User: I have an antibody Fv, a heavy and a light variable domain, aimed at a winged helix-turn-helix domain-containing protein from Aliarcobacter. Residues are numbered straight along each chain.
Target: MKSKRSKSQKAQIKEWLEDGLEIDFWKAVEYFKCRSLPQRVEELRKEGLKIKTKYEDGTRCATYYLEKEANAK
Starting design, heavy chain then light chain: VH: EVQLVESGGGLVQPGGSLRLSCAASGFTFRDSEMNWVRQAPGKGLEWVSYILPGPSMKYYADSVKGRFTISRDNAKNSLYLQMNSLRAEDTAVYYCARKPGLEGGGRLNDDSDYWGQGTLVTVSS VL: DIVMTQSPLSLPVTPGEPASISCRSSQSLLFFNDINFLDWYLQKPGQSPQLLIYLASNRFSGVPDRFSGSGSGTDFTLKISRVEAEDVGVYYCMQSYDGRTFGQGTRLEIK

Here is the predicted structure of the unmutated complex.
């Protein structure tokens, strides 16, 4: 991440999620200097992104990711 | 056993071009932030560029912006640096480096920091 | 760009004695919730750099406990409680708050 980008935190997080990547508090802080990841996620959900939340065993930190197209398993 | 092996260095005239490659193995390349760091002979370290796992997210030092392009091929576990309009001040050993990411609790997600052995680029008339 | 300034640039040390290296940044590296985006690296003679300390004070895996980092905001210190011969090399601080910038390096030598 280079701070001289003009993109907002929301736009950067959207791009990350659309690349199929998962994001949590530490990734948002490290890569985007974003302290308010849940707020950015809610804004993106309101814009129509199908963002899901998961919690890993024993963790208090949410991890966000895009819902994939309906599974053809 | 993590390995990062740089290649593509050599002697080139000012204004020329060179492409560096870094072959990665022993870790999940596609999930890693990858970096190029250079060191001119007898000088300190200078960060050049990095690329996030989202491969469109690329960042450059001002000294190389517009002349160098970082890229990755996750299918081939390979990192690249295309260097154009080379100048004498670009002469350096170029290191490929993997930066471990932060995870839960603010700790790094791997027990090893990984740097290659470097490849020498010499820009001389 | 954030400028990183190390002192001293040359540090001769008697084996078994402590050493201290200072790093100052031109801007605060402190992120909300007391996270300082400052790392320390060592480059031993003839080797690639290796990470020692991350986020100002956390020792990376495998780094001996004689190495410690401290500081916050703009002022950071790396300490070696008892220098050994294998500690010879050049020490760099690096900020990762905005882009990445190395300090000039501190050459530690045995005298």
């Amino acid at each position: 991440m280079k701070s001289k980008r003009s993109k907002s935190q929301k736009a950067q997080i959207k791009e990350w999620l659309e690349d199929g990547l998962e994001i949590d508090f530490w990734k948002a802080v490290e890569y985007f200097k974003c302290r308010s990841l849940p707020q950015r996620v809610e804004e993106l959900r309101k814009e129509g992104l199908k963002i899901k939340t998961k919690y890993e065993d024993g963790t208090r930190c949410a991890t966000y990711y895009l819902e994939k197209e309906a599974n053809a398993k | 056993e993590v390995q990062l092996v740089e290649s593509g260095g050599g002697l080139v005239q000012p204004g020329g071009s060179l492409r560096l490659s870094c072959a990665a193995s022993g870790f999940t390349f596609r999930d890693s932030e990858m970096n190029w760091v250079r060191q001119a002979p007898g000088k300190g370290l200078e960060w050049v560029s990095y690329i996030l796992p989202g491969p469109s997210m690329k960042y450059y030092a001002d000294s190389v912006k517009g002349r160098f392009t970082i890229s990755r091929d996750n299918a081939k576990n390979s990192l690249y640096l295309q260097m154009n309009s080379l100048r004498a001040e670009d002469t350096a050993v170029y290191y490929c480096a993997r930066k471990p990411g932060l995870e839960g609790g603010g700790r790094l997600n791997d027990d090893s920091d990984y740097w290659g052995q470097g490849t020498l680029v010499t820009v001389s008339s | 760009d954030i400028v990183m300034t190390q002192s001293p640039l040359s540090l001769p040390v008697t084996p078994g004695e402590p050493a201290s290296i200072s790093c100052r940044s031109s801007q605060s590296l402190l992120f909300f919730n007391d996270i300082n985006f400052l790392d320390w690296y060592l480059q031993k003679p003839g080797q690639s750099p290796q990470l020692l300390i991350y986020l100002a004070s956390n020792r990376f895996s495998g780094v001996p406990d004689r190495f410690s980092g401290s500081g916050s905001g703009t002022d950071f210190t790396l300490k070696i409680s008892r220098v050994e011969a294998e500690d010879v090399g050049v020490y760099y601080c690096m900020q990762s708050y905005d882009g990445r910038t190395f300090g000039q390096g501190t050459r530690l030598e045995i005298k």
How does it sit?

Advisor: Every structure and binding effect discussed here is a model's prediction, not a laboratory result. The design lies across two target helices and the loops beside them. From the heavy chain, CDR-H2 brings L52 against target Y31, P53 against W16, and M57 against E15, W16 and F32, while S56 hydrogen-bonds to E15. In CDR-H3, K99 forms a salt bridge with E30 and L102 packs on W26 and E30. In the light chain's CDR-L1, F31, F32 and F37 cluster around V29, K33 and R35, and I35 rests on W26. The target thus offers aromatic rings edged with charge. One awkward spot is heavy E33, which sits near E30 with the same negative charge.

User: Take heavy L52R/G105F. L52 packs on Y31, and G105, in CDR-H3, only grazes W26. I'd like to ask whether this is bad news for binding.

Advisor: Yes, predicted bad news, so the start remains the best design so far. R52 still packs on Y31 and its side chain hydrogen-bonds to that residue's backbone, while F105 does no more than G105 did. The light chain loses I35's contact with W26 and F37's with V29. Swapping a greasy side chain for a larger, charged one may disturb the fit, though the two edits can't be separated.

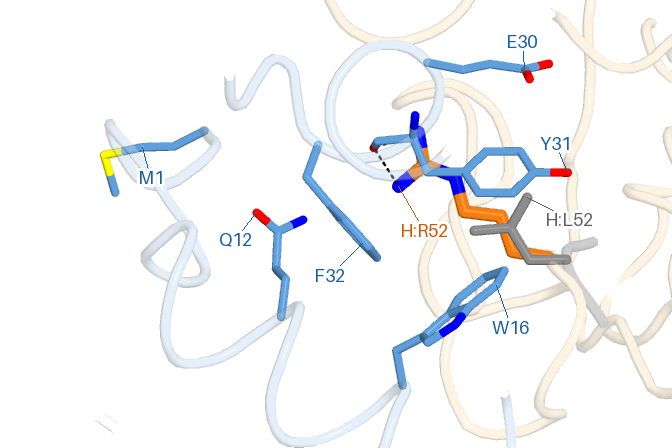
Heavy L52R near target Y31, W16 and F32, with the old side chain gray, the new one orange and the target blue. These views use one predicted model apiece and draw its polar contacts as dashes; a bond that most other predictions lack is treated as absent in the text.

User: True or false: relative to the best design so far, heavy G104M with light F37Q would favor binding. G104 is a CDR-H3 residue skimming W26; F37 in CDR-L1 packs on V29, E30 and K33.

Advisor: False; it is predicted to disfavor binding, and the start stays in place. M104 does gain packing on W26 and C61, but Q37 has no steady contact with the target. Polar glutamine is probably a poor stand-in for an aromatic ring beside V29, although the pairing leaves the blame unproven.

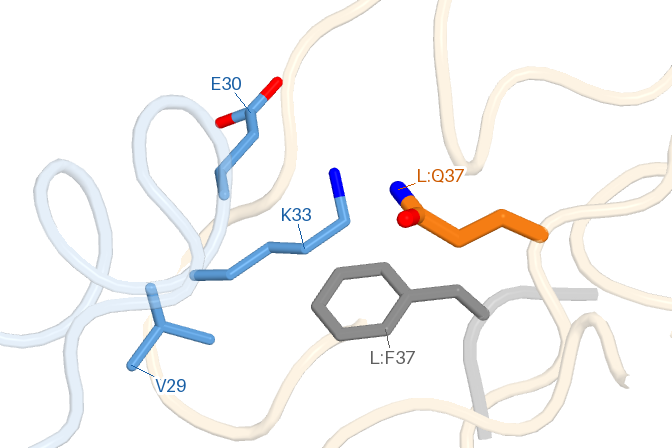
Light F37Q beside target V29, E30 and K33.

User: Any binding benefit from heavy Y50P/L102R? Y50, in CDR-H2, has no steady target contact. L102 packs on W26 and E30 and adds a backbone hydrogen bond to E30.

Advisor: No predicted benefit, and no harm; the start is kept. The pose shifts. R102 packs on W26 and forms a salt bridge with E30, but M57 lets go of E15 and W16. The new charge pairing may be offset by that lost packing.

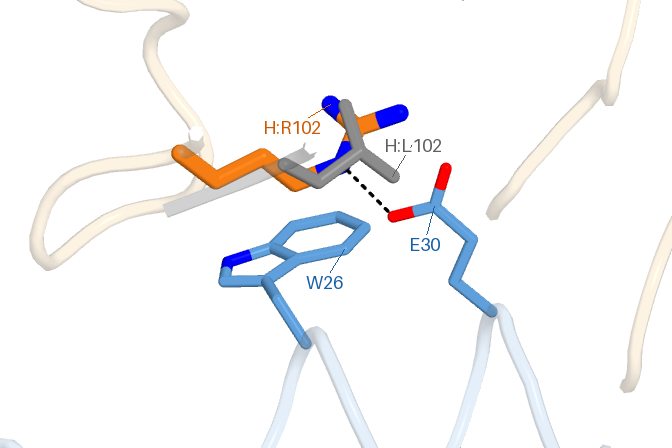
Heavy L102R beside target W26 and E30.

User: Does light Y97F reduce how well the binder holds on? Y97, in CDR-L3, gives K33 a backbone hydrogen bond.

Advisor: No, the predicted hold is unaffected, so the start stays the best design so far. F97 touches K33 only lightly and the backbone hydrogen bond is gone. That bond seems to add little here, and the tyrosine's hydroxyl appears dispensable.

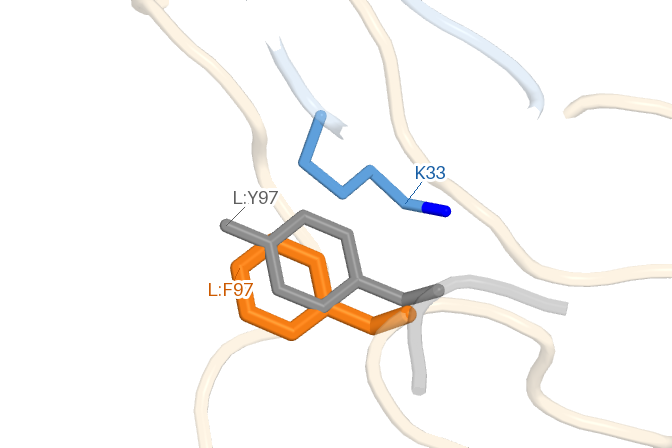
Light Y97F beside target K33.

User: Now heavy Y59K with light F31L. Y59, in CDR-H2, packs on R5; F31, in CDR-L1, packs on V29, K33 and R35. Is this bad news?

Advisor: Neither good nor bad, by prediction, and the start is retained. The pose shifts: K59 has no steady contact, L31 keeps only K33, and F37 loses V29 while F32 gains it. Leucine is still greasy, which may soften the loss of the ring.

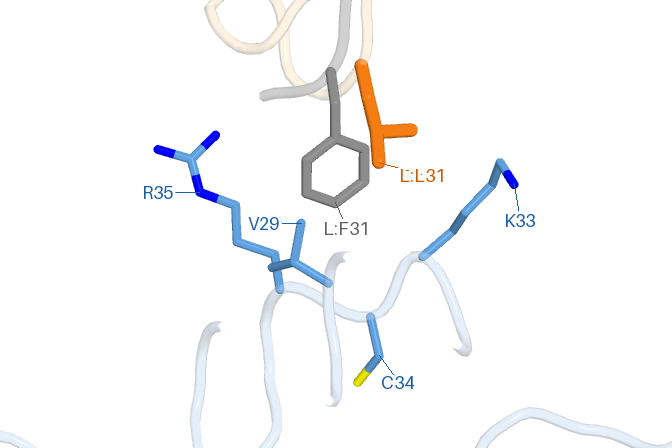
Light F31L among target V29, K33, C34 and R35.

User: True or false: heavy P53V would favor binding. P53 sits in CDR-H2 and packs on W16.

Advisor: False; it is predicted to disfavor binding by a large margin, so the start holds its place. The model can't place V53 with confidence, so its contacts can't be read. Valine is nonpolar too, so greasiness alone doesn't seem to be what this position needs.

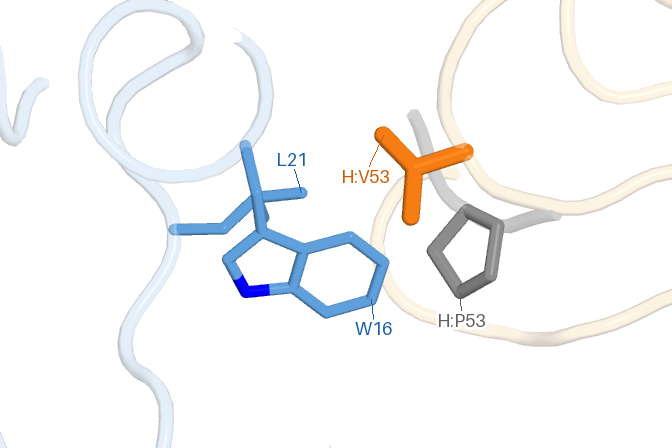
Heavy P53V near target W16 and L21.

User: Any benefit from heavy K99G with light F31T? K99, in CDR-H3, has the salt bridge with E30, and F31 has its packing on V29, K33 and R35.

Advisor: None; the pair is a predicted liability and is dropped. G99 has no steady contact, and T31 only brushes K33. F32 picks up V29 and C34, apparently not enough. The likely cost is a lost charge pair plus a lost aromatic surface, in unknown proportions.

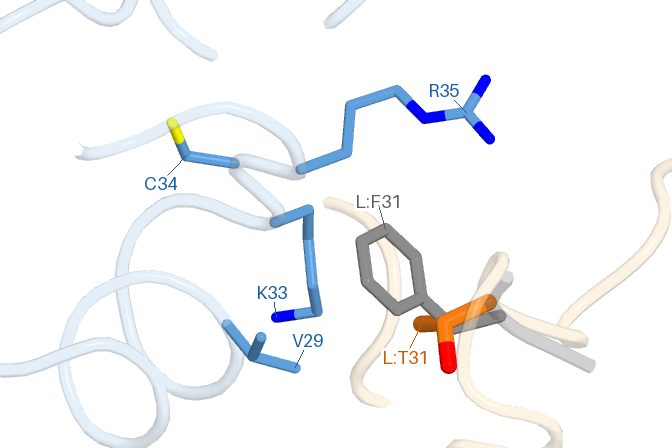
Light F31T among target V29, K33, C34 and R35.

User: Does heavy E103S/G104P weaken the hold? Both are in CDR-H3: E103 makes a backbone hydrogen bond to W26, and G104 skims the same residue.

Advisor: No, the hold is expected to be unchanged, and the start carries on as the best design so far. S103 and P104 touch W26 lightly, with P104 also near D24 and C61. E103's negative charge had no target partner, so giving it up may cost little.

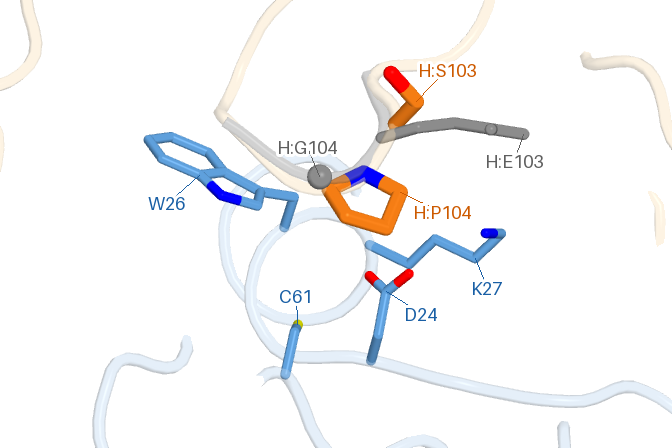
Heavy E103S and G104P near target D24, W26, K27 and C61.

User: What about heavy S56H/Y59Q, both in CDR-H2? S56 hydrogen-bonds to E15 and Y59 packs on R5. Bad news?

Advisor: Neither good nor bad in the predictions, so the start is kept. H56 retains the hydrogen bond and also packs on E15, while Q59 has no steady contact. Light D34 gains a salt bridge with R35, but S96 loses its backbone hydrogen bond to K33. These gains and losses may roughly cancel.

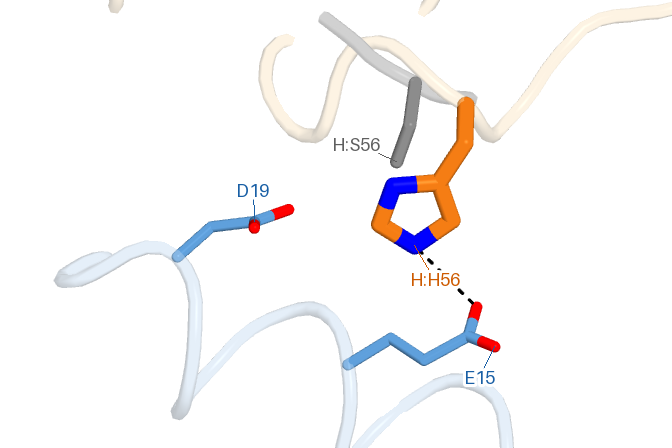
Heavy S56H beside target E15 and D19.

User: True or false: heavy P100K with light F37I would favor binding. P100, in CDR-H3, lightly touches E30, and F37 packs on V29, E30 and K33.

Advisor: False; binding is predicted to suffer, and the start stays. The pose shifts, neither new residue has a steady contact, and L102 comes off W26. Isoleucine is greasy but not aromatic, which may be why it doesn't replace F37, though K100 could share the blame.

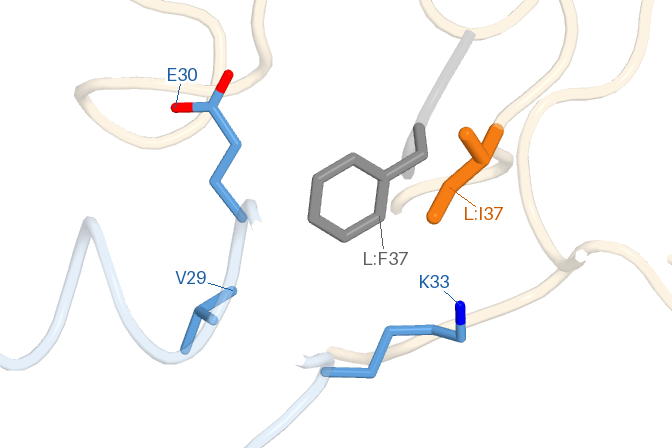
Light F37I beside target V29, E30 and K33.

User: Any benefit from heavy E103K/G106Q, again in CDR-H3? E103 has its backbone hydrogen bond to W26, and G106 merely skims W26.

Advisor: Yes, a predicted benefit, and this becomes the best design so far. K103 forms a salt bridge with E56, R107 forms one with E30, and light D34 forms one with R35. The backbone hydrogen bonds from L102 to E30 and S96 to K33 disappear. A positive charge facing acidic E56 is the likely gain; Q106 has no steady contact, but its share isn't isolated.

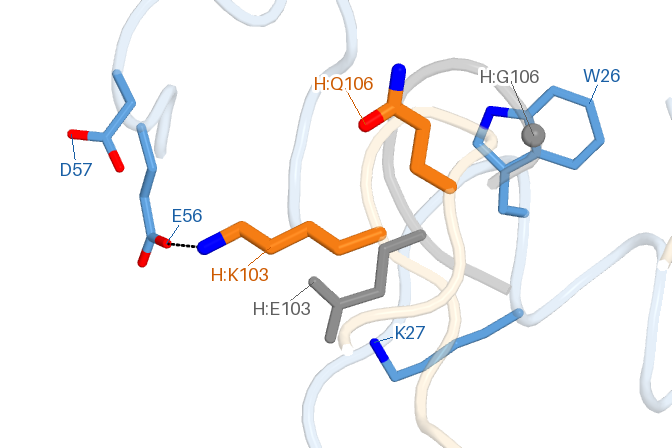
Heavy E103K and G106Q near target W26, K27, E56 and D57.

User: Building on that, does light F32I/G99L reduce the hold? F32, in CDR-L1, packs on R35; G99, in CDR-L3, touches nothing steadily.

Advisor: No, the hold is predicted to become firmer, and both edits are carried forward. I32 packs on F25 as well as R35, N33 and I35 also reach F25, and F31 reaches C34. The D34 salt bridge with R35 is lost. More nonpolar contact around F25 probably helps; L99 still has no steady contact, so any role it has is unclear.

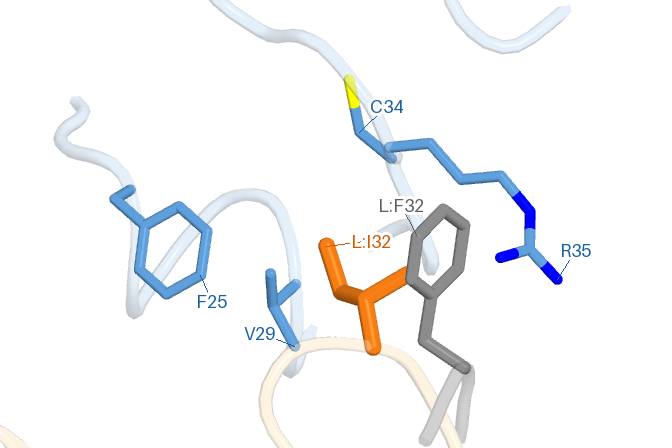
Light F32I among target F25, V29, C34 and R35.

User: Is heavy D31E bad news? D31, in CDR-H1, just grazes L21.

Advisor: Neither good nor bad, as predicted, so the best design so far doesn't change. E31 grazes L21 in the same way. The charge is the same and the side chain only slightly longer, so little difference is expected.

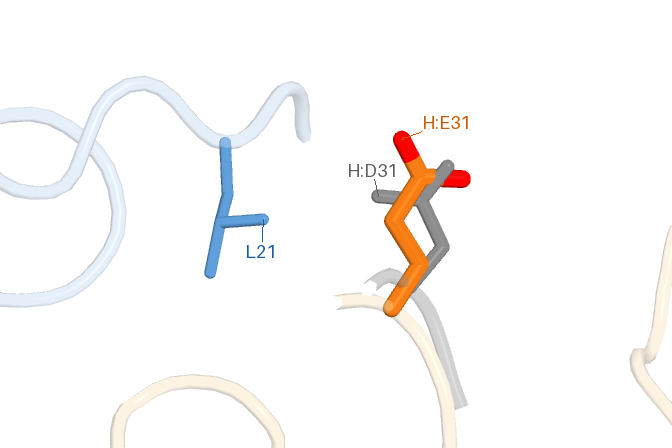
Heavy D31E near target L21.

User: True or false: heavy K99R with light L99G would favor binding. Heavy K99 holds the salt bridge with E30; light L99 has no steady contact.

Advisor: False; it is predicted to disfavor binding, and the edits are not kept. R99 preserves the salt bridge and G99 touches nothing steadily, so the contacts don't explain the drop. Either edit could be responsible.

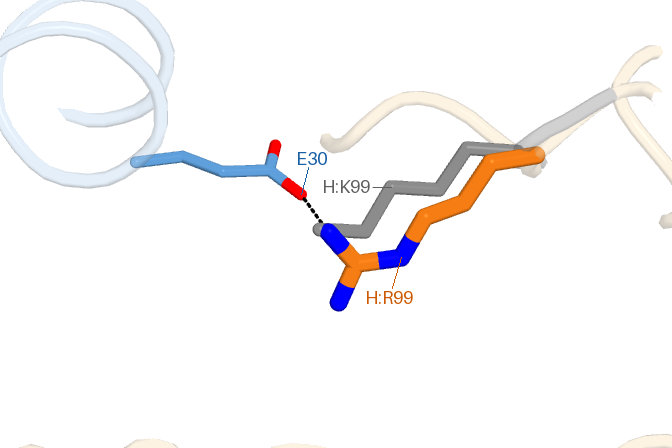
Heavy K99R beside target E30.

User: Any benefit from heavy K103G, removing the salt bridge with E56?

Advisor: None; it's a predicted liability, and K103 stays. G103 only skims W26. L102 regains its backbone hydrogen bond to E30, but R107 loses its salt bridge there, and M57 and I35 lose contacts with Q12 and F25. As a single edit, this supports the idea that the lysine's charge matters in this design.

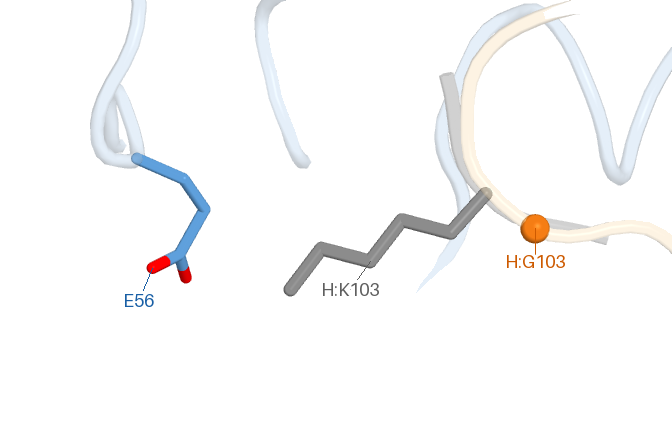
Heavy K103G near target E56.

User: Does heavy G54S loosen the hold? G54, in CDR-H2, lightly touches W16, D19 and L21.

Advisor: No, the predicted hold becomes firmer, making this the best design so far. S54 packs on W16 and hydrogen-bonds to D19, while light F31 loses C34. Serine probably helps by adding a small polar group where glycine has no side chain.

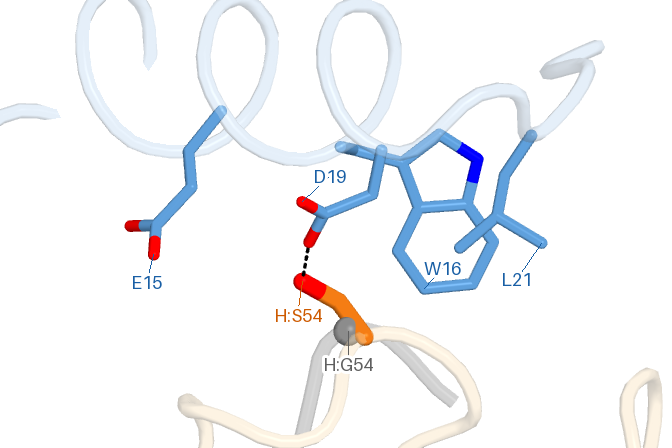
Heavy G54S among target E15, W16, D19 and L21.

User: Then heavy P53I with light S96G: P53 now packs on W16 and L21, and S96, in CDR-L3, lightly touches K33. Bad news?

Advisor: Yes, very bad news by prediction, and the best design so far is unchanged. Yet I53 keeps both contacts, G96 makes a backbone hydrogen bond to K33, and Y59 gains one to Q12. The contacts don't account for so large a drop.

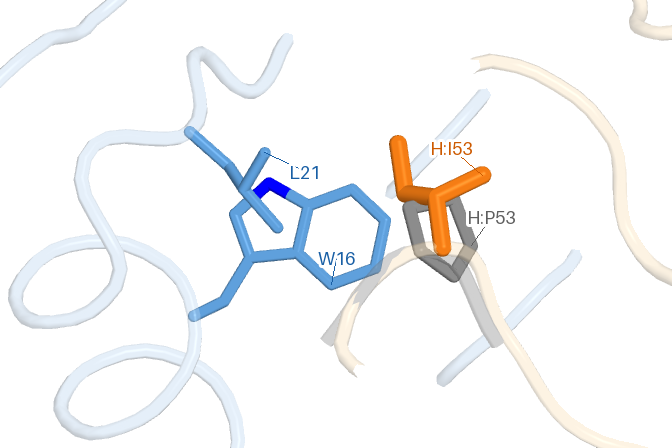
Heavy P53I beside target W16 and L21.

User: True or false: heavy P53A with light F37Y would favor binding. P53 packs on W16 and L21; F37 on V29, E30 and K33.

Advisor: False; it is predicted to disfavor binding, so both edits are set aside. A53 still packs on W16 and L21, but Y37 keeps only K33. K103 also loses E56, and I32 loses F25. The lost contacts plausibly matter, but the edits can't be told apart.

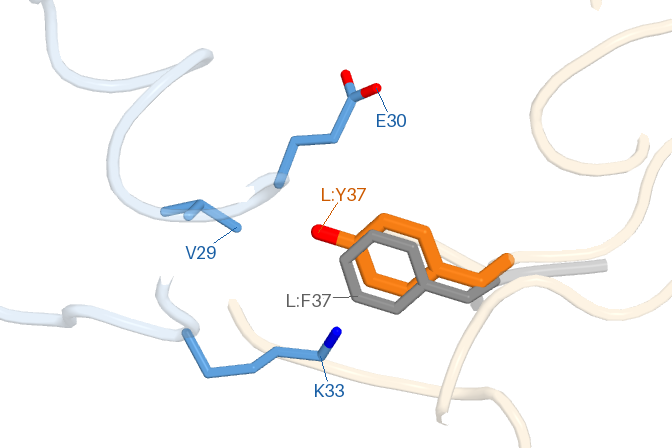
Light F37Y beside target V29, E30 and K33.

User: Which design is the overall best?

Advisor: The one carrying heavy G54S, E103K and G106Q with light F32I and G99L. It is predicted to bind far better than the start, with a confidently modelled interface.
Final design, heavy chain then light chain: VH: EVQLVESGGGLVQPGGSLRLSCAASGFTFRDSEMNWVRQAPGKGLEWVSYILPSPSMKYYADSVKGRFTISRDNAKNSLYLQMNSLRAEDTAVYYCARKPGLKGGQRLNDDSDYWGQGTLVTVSS VL: DIVMTQSPLSLPVTPGEPASISCRSSQSLLFINDINFLDWYLQKPGQSPQLLIYLASNRFSGVPDRFSGSGSGTDFTLKISRVEAEDVGVYYCMQSYDLRTFGQGTRLEIK

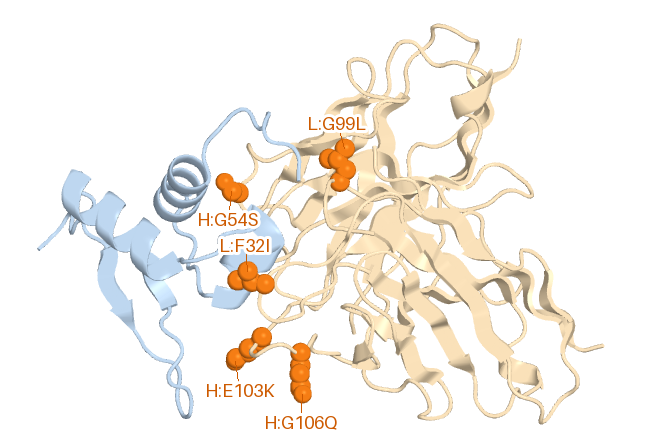
The whole final complex, with the target pale blue, the binder pale orange and the side chains that differ from the start as orange spheres.

User: So what does this target want from a binder?

Advisor: The predictions favor greasy contacts on its aromatic rings, with matched charges around them. In heavy CDR-H2, keep P53 against W16 and L21: valine alone does great harm, and isoleucine and alanine both appear in weaker designs. Beside it, a small polar serine at 54 suits W16 and D19. In CDR-H3, a lysine at 103 suits E56, and K99 is best left alone, since designs with glycine or arginine there fare worse, though each carries a second edit.

In light CDR-L1, keep an aromatic, nonpolar F37 by V29, E30 and K33; glutamine, isoleucine and tyrosine all come in weaker designs, always with a partner edit. Isoleucine at 32 looks good near F25, with G99L's share unknown. At 31, a greasy residue seems safer than threonine, again with partner edits in play.

Heavy 31 and 59 and light 97 look more forgiving in the few changes tried. Avoid stripping charge from K103, and be wary of putting charge at heavy L52, where arginine came with a weaker design. A preserved contact is no guarantee either: P53I and K99R keep theirs, and their designs are still predicted to lose ground.